The target was small nuclear ribonucleoprotein E, from Mesangiospermae.

Target sequence: MASTKVQRIMTQPINLIFRFLQSKARIQIWLFEQKDLRIEGRIIGFDEYMNLVLDEAEEINIKKDTRKSLGRILLKGDNITLMMNTGK

Starting minibinder sequence: SDDEFEDLYAMVFYFAMLRYKKLKRDDPDSKFVKKLNKMNPREIFKVMIKLKADKIKENGMDDLGDKLYDSAIDFIDETSDDDLKILFDFLMSQ

Here is the predicted structure of the unmutated complex.
Amino acid sequence: MASTKVQRIMTQPINLIFRFLQSKARIQIWLFEQKDLRIEGRIIGFDEYMNLVLDEAEEINIKKDTRKSLGRILLKGDNITLMMNTGK
Amino acid sequence: SDDEFEDLYAMVFYFAMLRYKKLKRDDPDSKFVKKLNKMNPREIFKVMIKLKADKIKENGMDDLGDKLYDSAIDFIDETSDDDLKILFDFLMSQ
């Protein structure tokens, strides 16, 4: 009954996360609470609340142009602004 | 591409509402949340999408933030109250 666009919003974020997990893509995640920081890593797990386990994770400070290795981390879904495949 | 934009667009909606739920859970007495509690789903969507778009622009992607905001507002304005309620209830159930 809901429009096609509504149905897409309901389904596509989870489908995208599955595709990143299956392809082992290195993704860059923009944080909400930390303005100058991004997290880059591979998704190795997630839950229904979009909490992500990232492996080989790096913290990127885009203002200072620095990277810090984090290893394996849990990232809370409510602190995600967006994510995208780095293609690198 | 249009497919990549539509995926990003859906993602921003979804994550905007995760943020909304966090705010209501963690800061229920804040002035901002008290204001949100008086809004209907259409108004809530508009406010939360604006926050996400502004965050994207703060990260140096002004054009992407503006494009996402404009597209999201058009979608919200073109969508019936019933369909927005369905979407709102779905996202709140997550």
């Amino acid at each position: 009954m809901a429009s096609t666009k509504v149905q897409r919003i309901m389904t596509q974020p989870i489908n995208l996360i599955f595709r990143f997990l299956q392809s082992k893509a290195r993704i860059q995640i923009w944080l909400f609470e930390q303005k100058d920081l991004r997290i880059e890593g591979r998704i190795i797990g997630f839950d229904e609340y979009m909490n992500l386990v990232l492996d080989e994770a790096e913290e990127i400070n885009i203002k200072k142009d620095t990277r810090k290795s984090l290893g394996r981390i849990l990232l809370k879904g409510d602190n995600i602004t967006l994510m995208m495949n780095t293609g690198k | 591409s249009d497919d990549e934009f539509e995926d990003l667009y859906a993602m921003v909606f979804y994550f905007a509402m995760l943020r909304y739920k966090k705010l209501k859970r963690d800061d229920p007495d804040s002035k901002f949340v008290k204001k949100l509690n008086k809004m209907n789903p259409r108004e809530i969507f508009k406010v939360m999408i604006k926050l996400k778009a502004d965050k994207i622009k703060e990260n140096g992607m002004d054009d992407l933030g503006d494009k996402l905001y404009d597209s999201a507002i058009d979608f919200i304005d073109e969508t019936s109250d019933d369909d927005l309620k369905i979407l709102f209830d779905f996202l709140m159930s997550q």

All structures and effects on binding described here were inferred by computation, not observed in experiments.

The first variant, F90->I in the binder's helix 5, was predicted to diminish binding sharply. Isoleucine still lay against target M10, as phenylalanine had, but nearby binder I86 lost touch with target A2. A side chain that branches next to the backbone may have suited this helix poorly, though the contacts hardly explained so large a drop. The starting design remained the current lead.

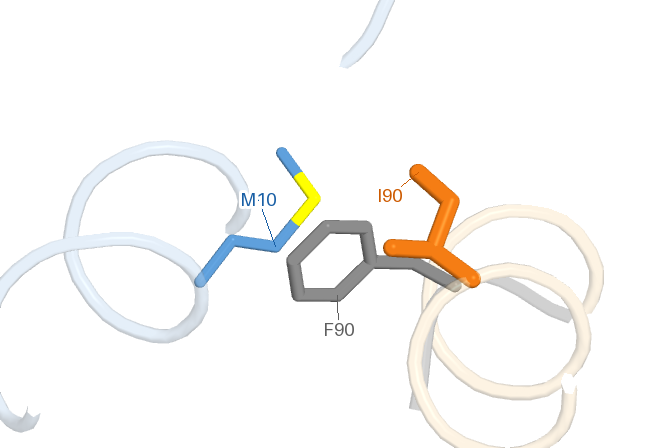
Binder F90->I beside target M10, with the old side chain in gray, the new one in orange and the target in blue. Dashes in these pictures mark polar contacts in a single prediction; only those that persist from model to model count as bonds in the text.

In helix 1, F15->I diminished predicted binding. The phenylalanine had nestled among target M50, I80 and M83, whereas isoleucine met T81 in place of M83. Binder L18 also came away from target G77 and D78. The larger ring probably filled this hydrophobic patch better, and it was kept.

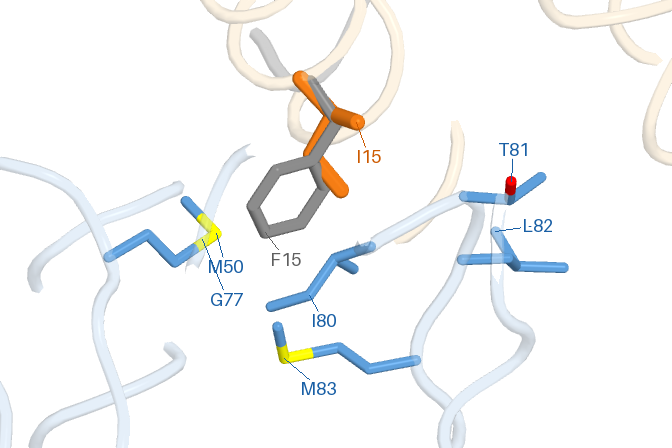
Binder F15->I among target residues including M50, I80, T81 and M83.

Farther along that helix, R25->G was also expected to diminish binding. Glycine has no side chain to continue the arginine's salt bridge with target D78, and the bridge from binder K22 to target E33 disappeared too. The lost charge pairing was a likely cause, perhaps compounded by glycine's tendency to loosen a helix.

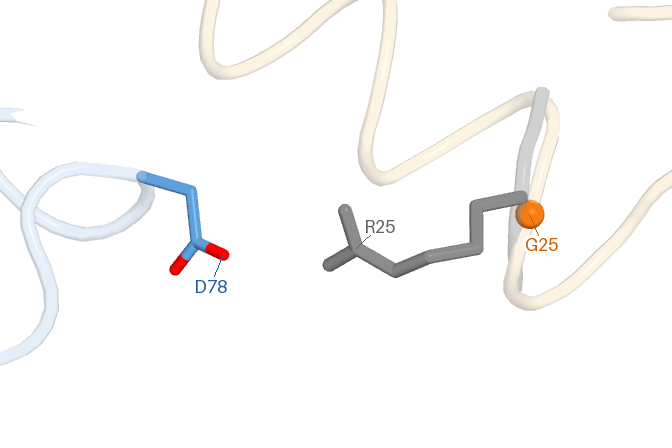
Binder R25->G next to target D78.

Predicted binding diminished greatly with K55->S in helix 3. The lysine had stretched along target F32 and T81 and hydrogen-bonded to the F32 backbone. Serine managed only a hydrogen bond to T81, while binder R19 lost its salt bridge to target E33. Lysine's long carbon stem seemed to supply reach and packing that a short polar group could not replace.

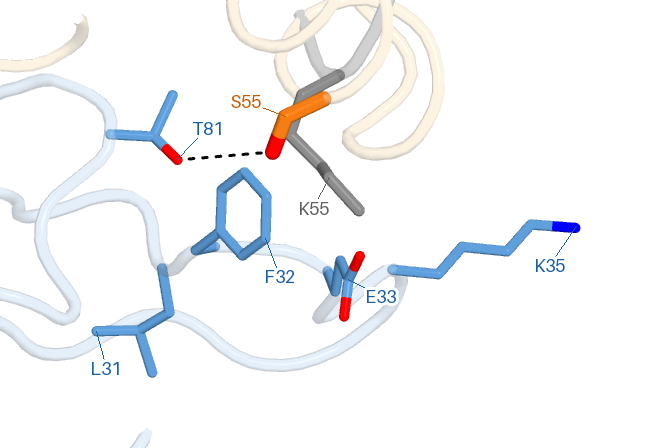
Binder K55->S with target F32, T81 and their neighbours.

Adding a hydroxyl in helix 4, through F75->Y, was predicted to diminish binding. Phenylalanine had covered target K5, V6 and I9, and tyrosine let go of V6. New contacts elsewhere, including one between binder D83 and target V6, did not compensate. This face of the target's first helix may have preferred a wholly nonpolar ring.

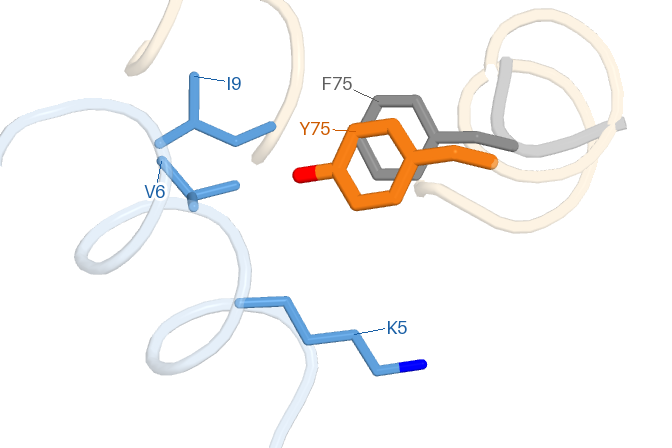
Binder F75->Y against target K5, V6 and I9.

The next variant combined L18->V in helix 1 with I56->R in helix 3, and modelled binding diminished steeply. Binder L18 had rested on target M50, G77 and D78, and binder I56 on target W30, T81 and L82. The variant could not be placed reliably on the target, so its contacts were unknown. Shortening the leucine or pushing a charge onto a largely hydrophobic surface could each have been responsible.

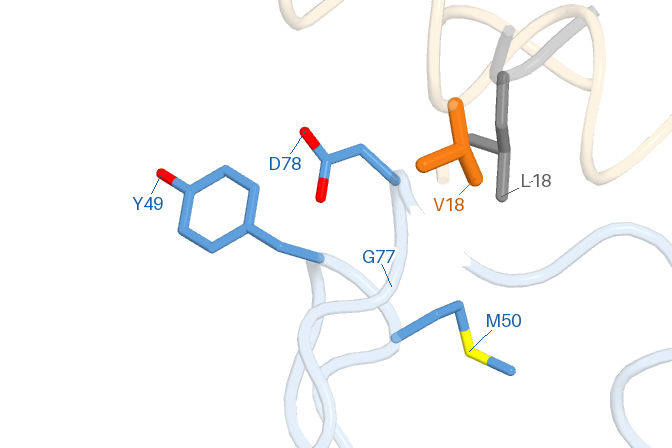
Binder L18->V near target Y49, M50, G77 and D78.

Back in helix 5, F90->W left predicted binding about the same. Tryptophan leaned on target M10 just as phenylalanine had, suggesting room for a bigger ring. Binder I86 again lost target A2, so that loss alone was unlikely to explain the isoleucine result. The starting design was still the current lead.

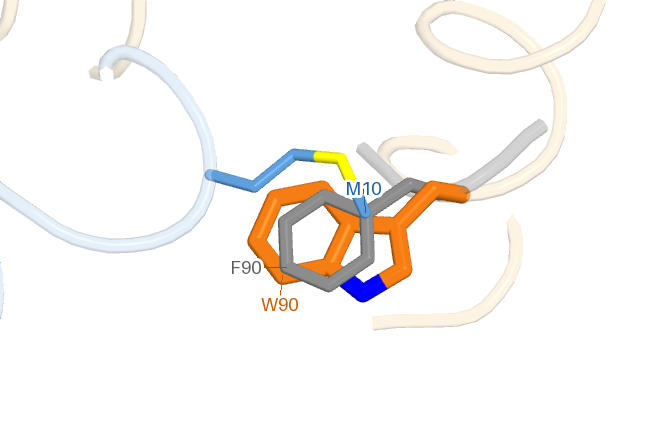
Binder F90->W alongside target M10.

N59->H, in helix 3, was predicted to boost binding. Asparagine had touched target W30 and used its own backbone to hydrogen-bond with target R38. Histidine preserved those interactions, settled against target K35, and added hydrogen bonds to R38 and the backbone of target L31. Its flat ring with polar nitrogens plausibly suited a site offering both packing and hydrogen bonding. This variant became the current lead.

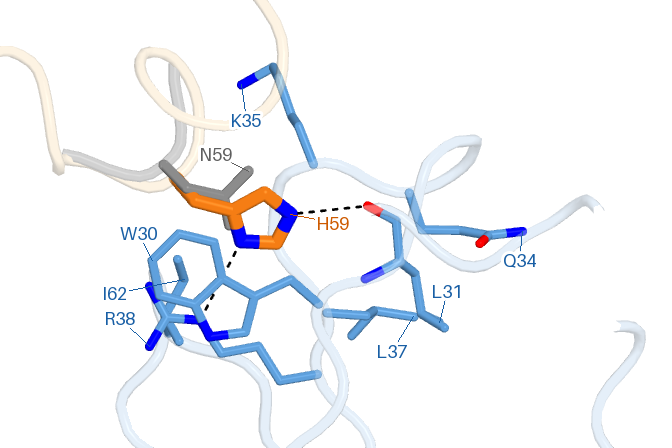
Binder N59->H among target residues including W30, L31, K35 and R38.

On that background, K22->L in helix 1 together with F75->K in helix 4 greatly diminished computed binding. Leucine kept the old lysine's contact with target D78 and added Y49, but binder R25 lost its salt bridge to D78. At binder position 75, lysine abandoned target V6 and I9 and merely grazed the like-charged K5. Losing that hydrophobic cover was a plausible cause, although the mutations were not tested separately.

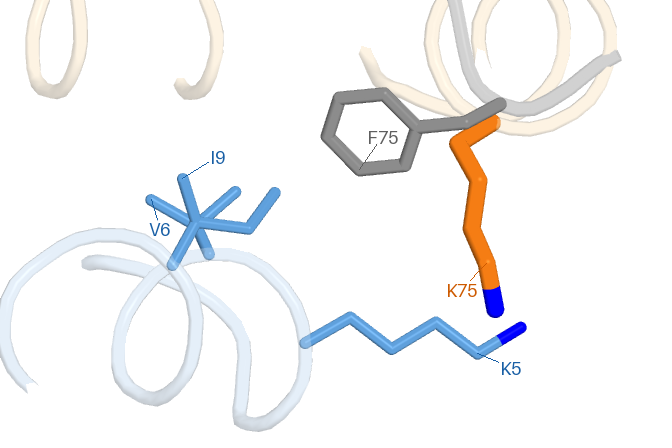
Binder F75->K facing target K5, V6 and I9.

With L87->Q in helix 5, binding was expected to diminish markedly. In the current lead, leucine sat among target V6, I9 and M10. Glutamine only brushed M10 and T11, and binder D83 lost its hydrogen bond to the backbone of target S3. A polar amide was apparently a poor match for this greasy cluster.

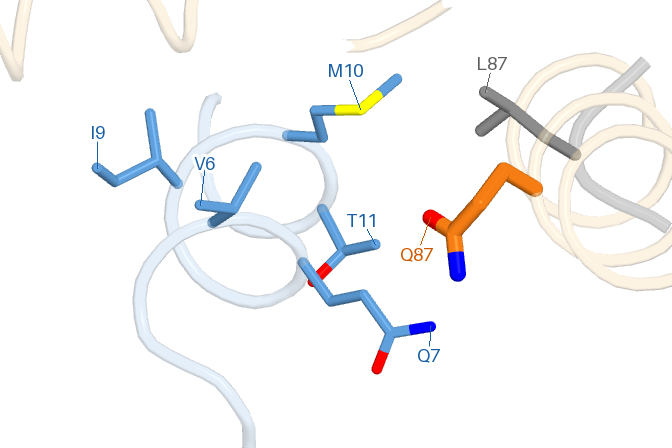
Binder L87->Q with target residues including V6, I9, M10 and T11.

Pairing R19->V in helix 1 with L64->W in helix 4 diminished predicted binding. Arginine had lain along target F32 and E33, forming a salt bridge with E33 and a hydrogen bond to the D78 backbone. Valine retained only F32. Tryptophan reached target M84, where leucine had just skimmed L82. The missing polar interactions may have outweighed that new packing, though the bulky tryptophan could have carried its own cost.

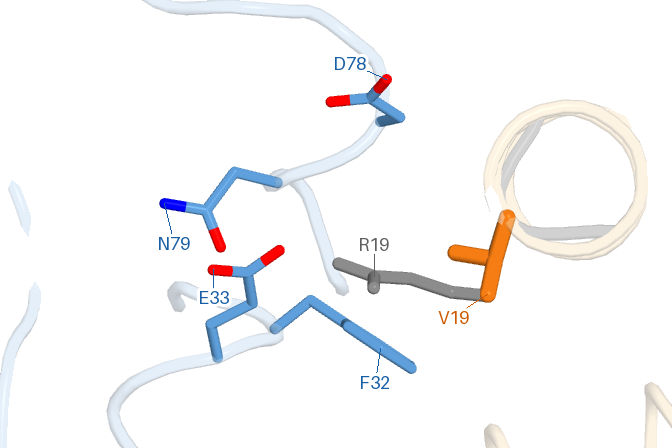
Binder R19->V near target F32, E33, D78 and N79.

R19->N with F90->D was likewise predicted to diminish binding. Asparagine held on to target F32 and the D78 backbone but gave up E33, while aspartate stayed against target M10. Either the lost salt bridge or the new charge beside methionine might have hurt. The drop was milder than with F90->I, hinting that isoleucine's problem went beyond the absence of a ring.

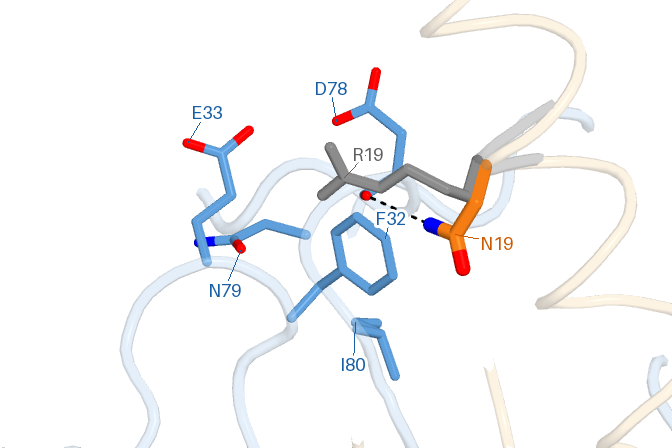
Binder R19->N with target F32, E33, D78 and their neighbours.

Another variant at those positions, R19->Q with F90->H, also diminished modelled binding. Glutamine kept only the contact with target F32, while histidine lay on target M10 and added a hydrogen bond to its backbone. Every replacement of binder R19 had lost the bridge to target E33, which pointed to a role for the positive charge, though none was made alone. The N59->H design remained the current lead.

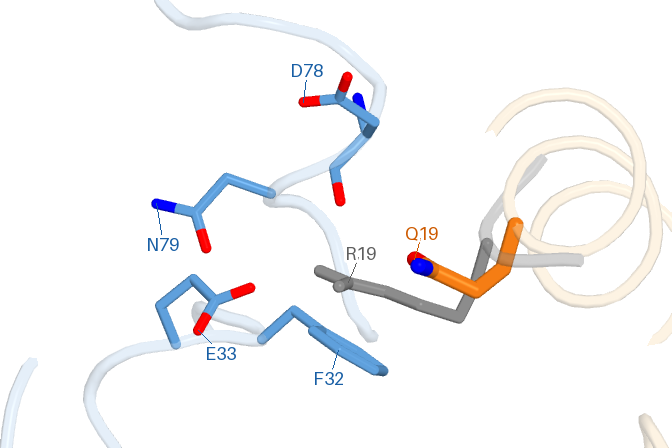
Binder R19->Q beside target F32, E33, D78 and N79.

In helix 3, K52->M boosted predicted binding. Lysine had pressed against target F32 and T81 and hydrogen-bonded to the backbone of target I80. Methionine kept the packing without the hydrogen bond, so no new contact accounted for the gain. One possibility was that an uncharged chain of similar length avoided the cost of stripping water from lysine. The mutation joined H59 in the current lead.

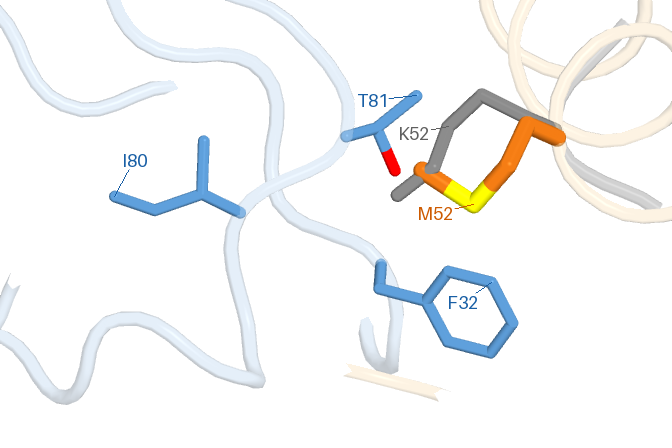
Binder K52->M against target F32, I80 and T81.

Computed binding was essentially unchanged by Q94->H, in the loop at the binder's C-terminus. Both side chains made only glancing contact with target E48 and Y49, so this peripheral position probably had little influence. The mutation was not carried forward.

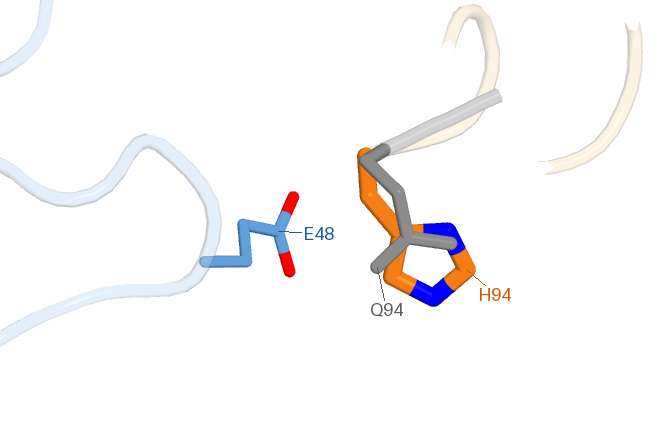
Binder Q94->H near target E48.

Together, M11->Q and Y14->Q in helix 1 were predicted to boost binding. Methionine had touched target P13, L16, I17 and M83. Its replacement kept L16 and M83 and gained a hydrogen bond to the M83 backbone. Binder Q14 preserved the tyrosine's contacts with target P13 and M50, and binder L18 picked up M50 as well. An amide pairing with the backbone of a target strand could have repaid the lost packing, but neither mutation could be credited alone. Both entered the current lead.

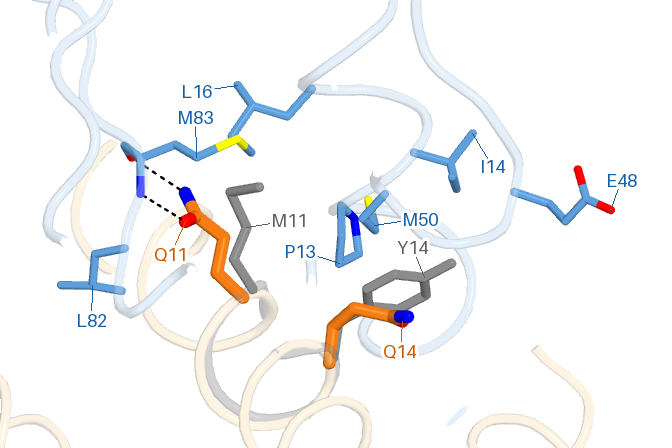
Binder M11->Q and Y14->Q among target residues including P13, L16, M50 and M83.

F90->Y in helix 5 made no appreciable difference to predicted binding. Tyrosine maintained the contact with target M10 and hydrogen-bonded to its backbone, while the salt bridge between binder K22 and target E33 dropped out. These changes may have cancelled, or the new bond may have offered little over one to water. The current lead kept F90.

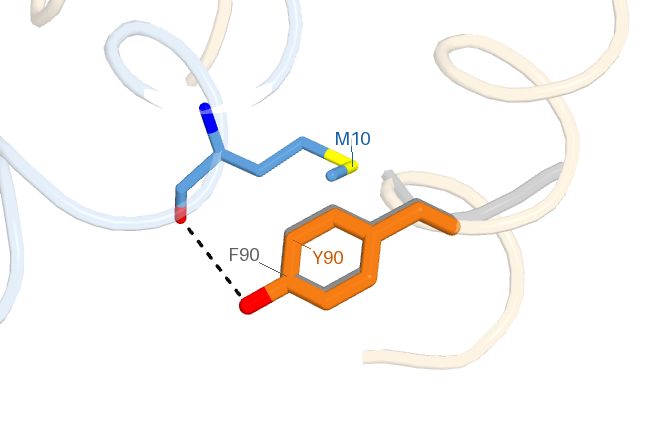
Binder F90->Y next to target M10.

When L8->A in helix 1 was combined with F90->Y, expected binding again held about level. Alanine still reached target L82, as leucine had, and tyrosine repeated its interactions with target M10. Elsewhere, binder E78 gained a salt bridge to target K5, while binder Y9 and A10 lost target I9 and P13, respectively. Leucine's bulk seemed dispensable in this setting, but neither mutation was adopted.

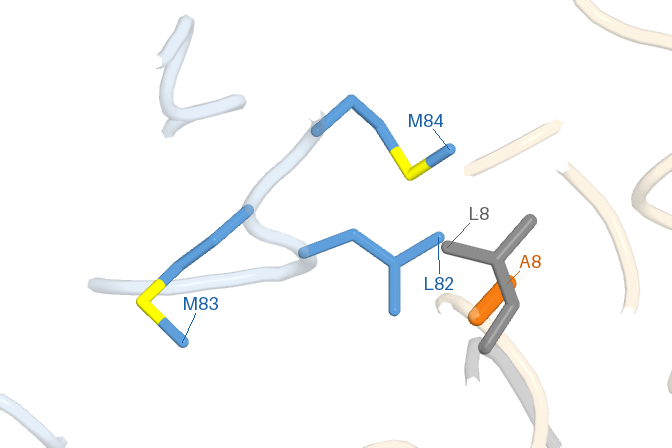
Binder L8->A beside target L82, M83 and M84.

The best design overall carried M11->Q, Y14->Q, K52->M and N59->H, which together were predicted to boost binding greatly over the start.

Final sequence: SDDEFEDLYAQVFQFAMLRYKKLKRDDPDSKFVKKLNKMNPREIFKVMIKLMADKIKEHGMDDLGDKLYDSAIDFIDETSDDDLKILFDFLMSQ

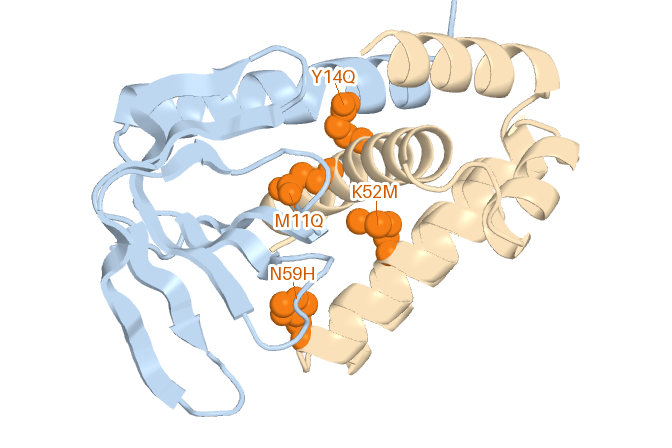
The whole final complex, with the target in pale blue, the binder in pale orange and the side chains that differ from the start as orange spheres.

The predictions favored a binder that covered the target's first helix with nonpolar side chains: F75 against target K5, V6 and I9, and L87 against target V6, I9 and M10. Binder position 90 accepted phenylalanine, tryptophan or tyrosine about equally. Over the target's strands, they favored the binder's large F15 ring on target M50, I80 and M83, and its uncharged M52 and long K55 around target F32. Hydrophobic residues at binder positions 18 and 56 also looked worth keeping, though they were only changed together.

Polar side chains were favored where they had a specific partner. Binder H59 combined packing on target W30 and K35 with hydrogen bonds, and the binder's Q11 and Q14 did well as a pair, with Q11 reaching the backbone of target M83. The target's acidic E33 and D78 appeared to want long, positively charged partners such as binder R19 and R25.

The predictions argued against adding polarity at binder positions 75 and 87, placing isoleucine at 15 or 90, shortening K55 to serine, or giving up those arginines. Even a new hydrogen bond was no guarantee of a predicted boost, and the mutations that were kept all preserved a core of packing against the target.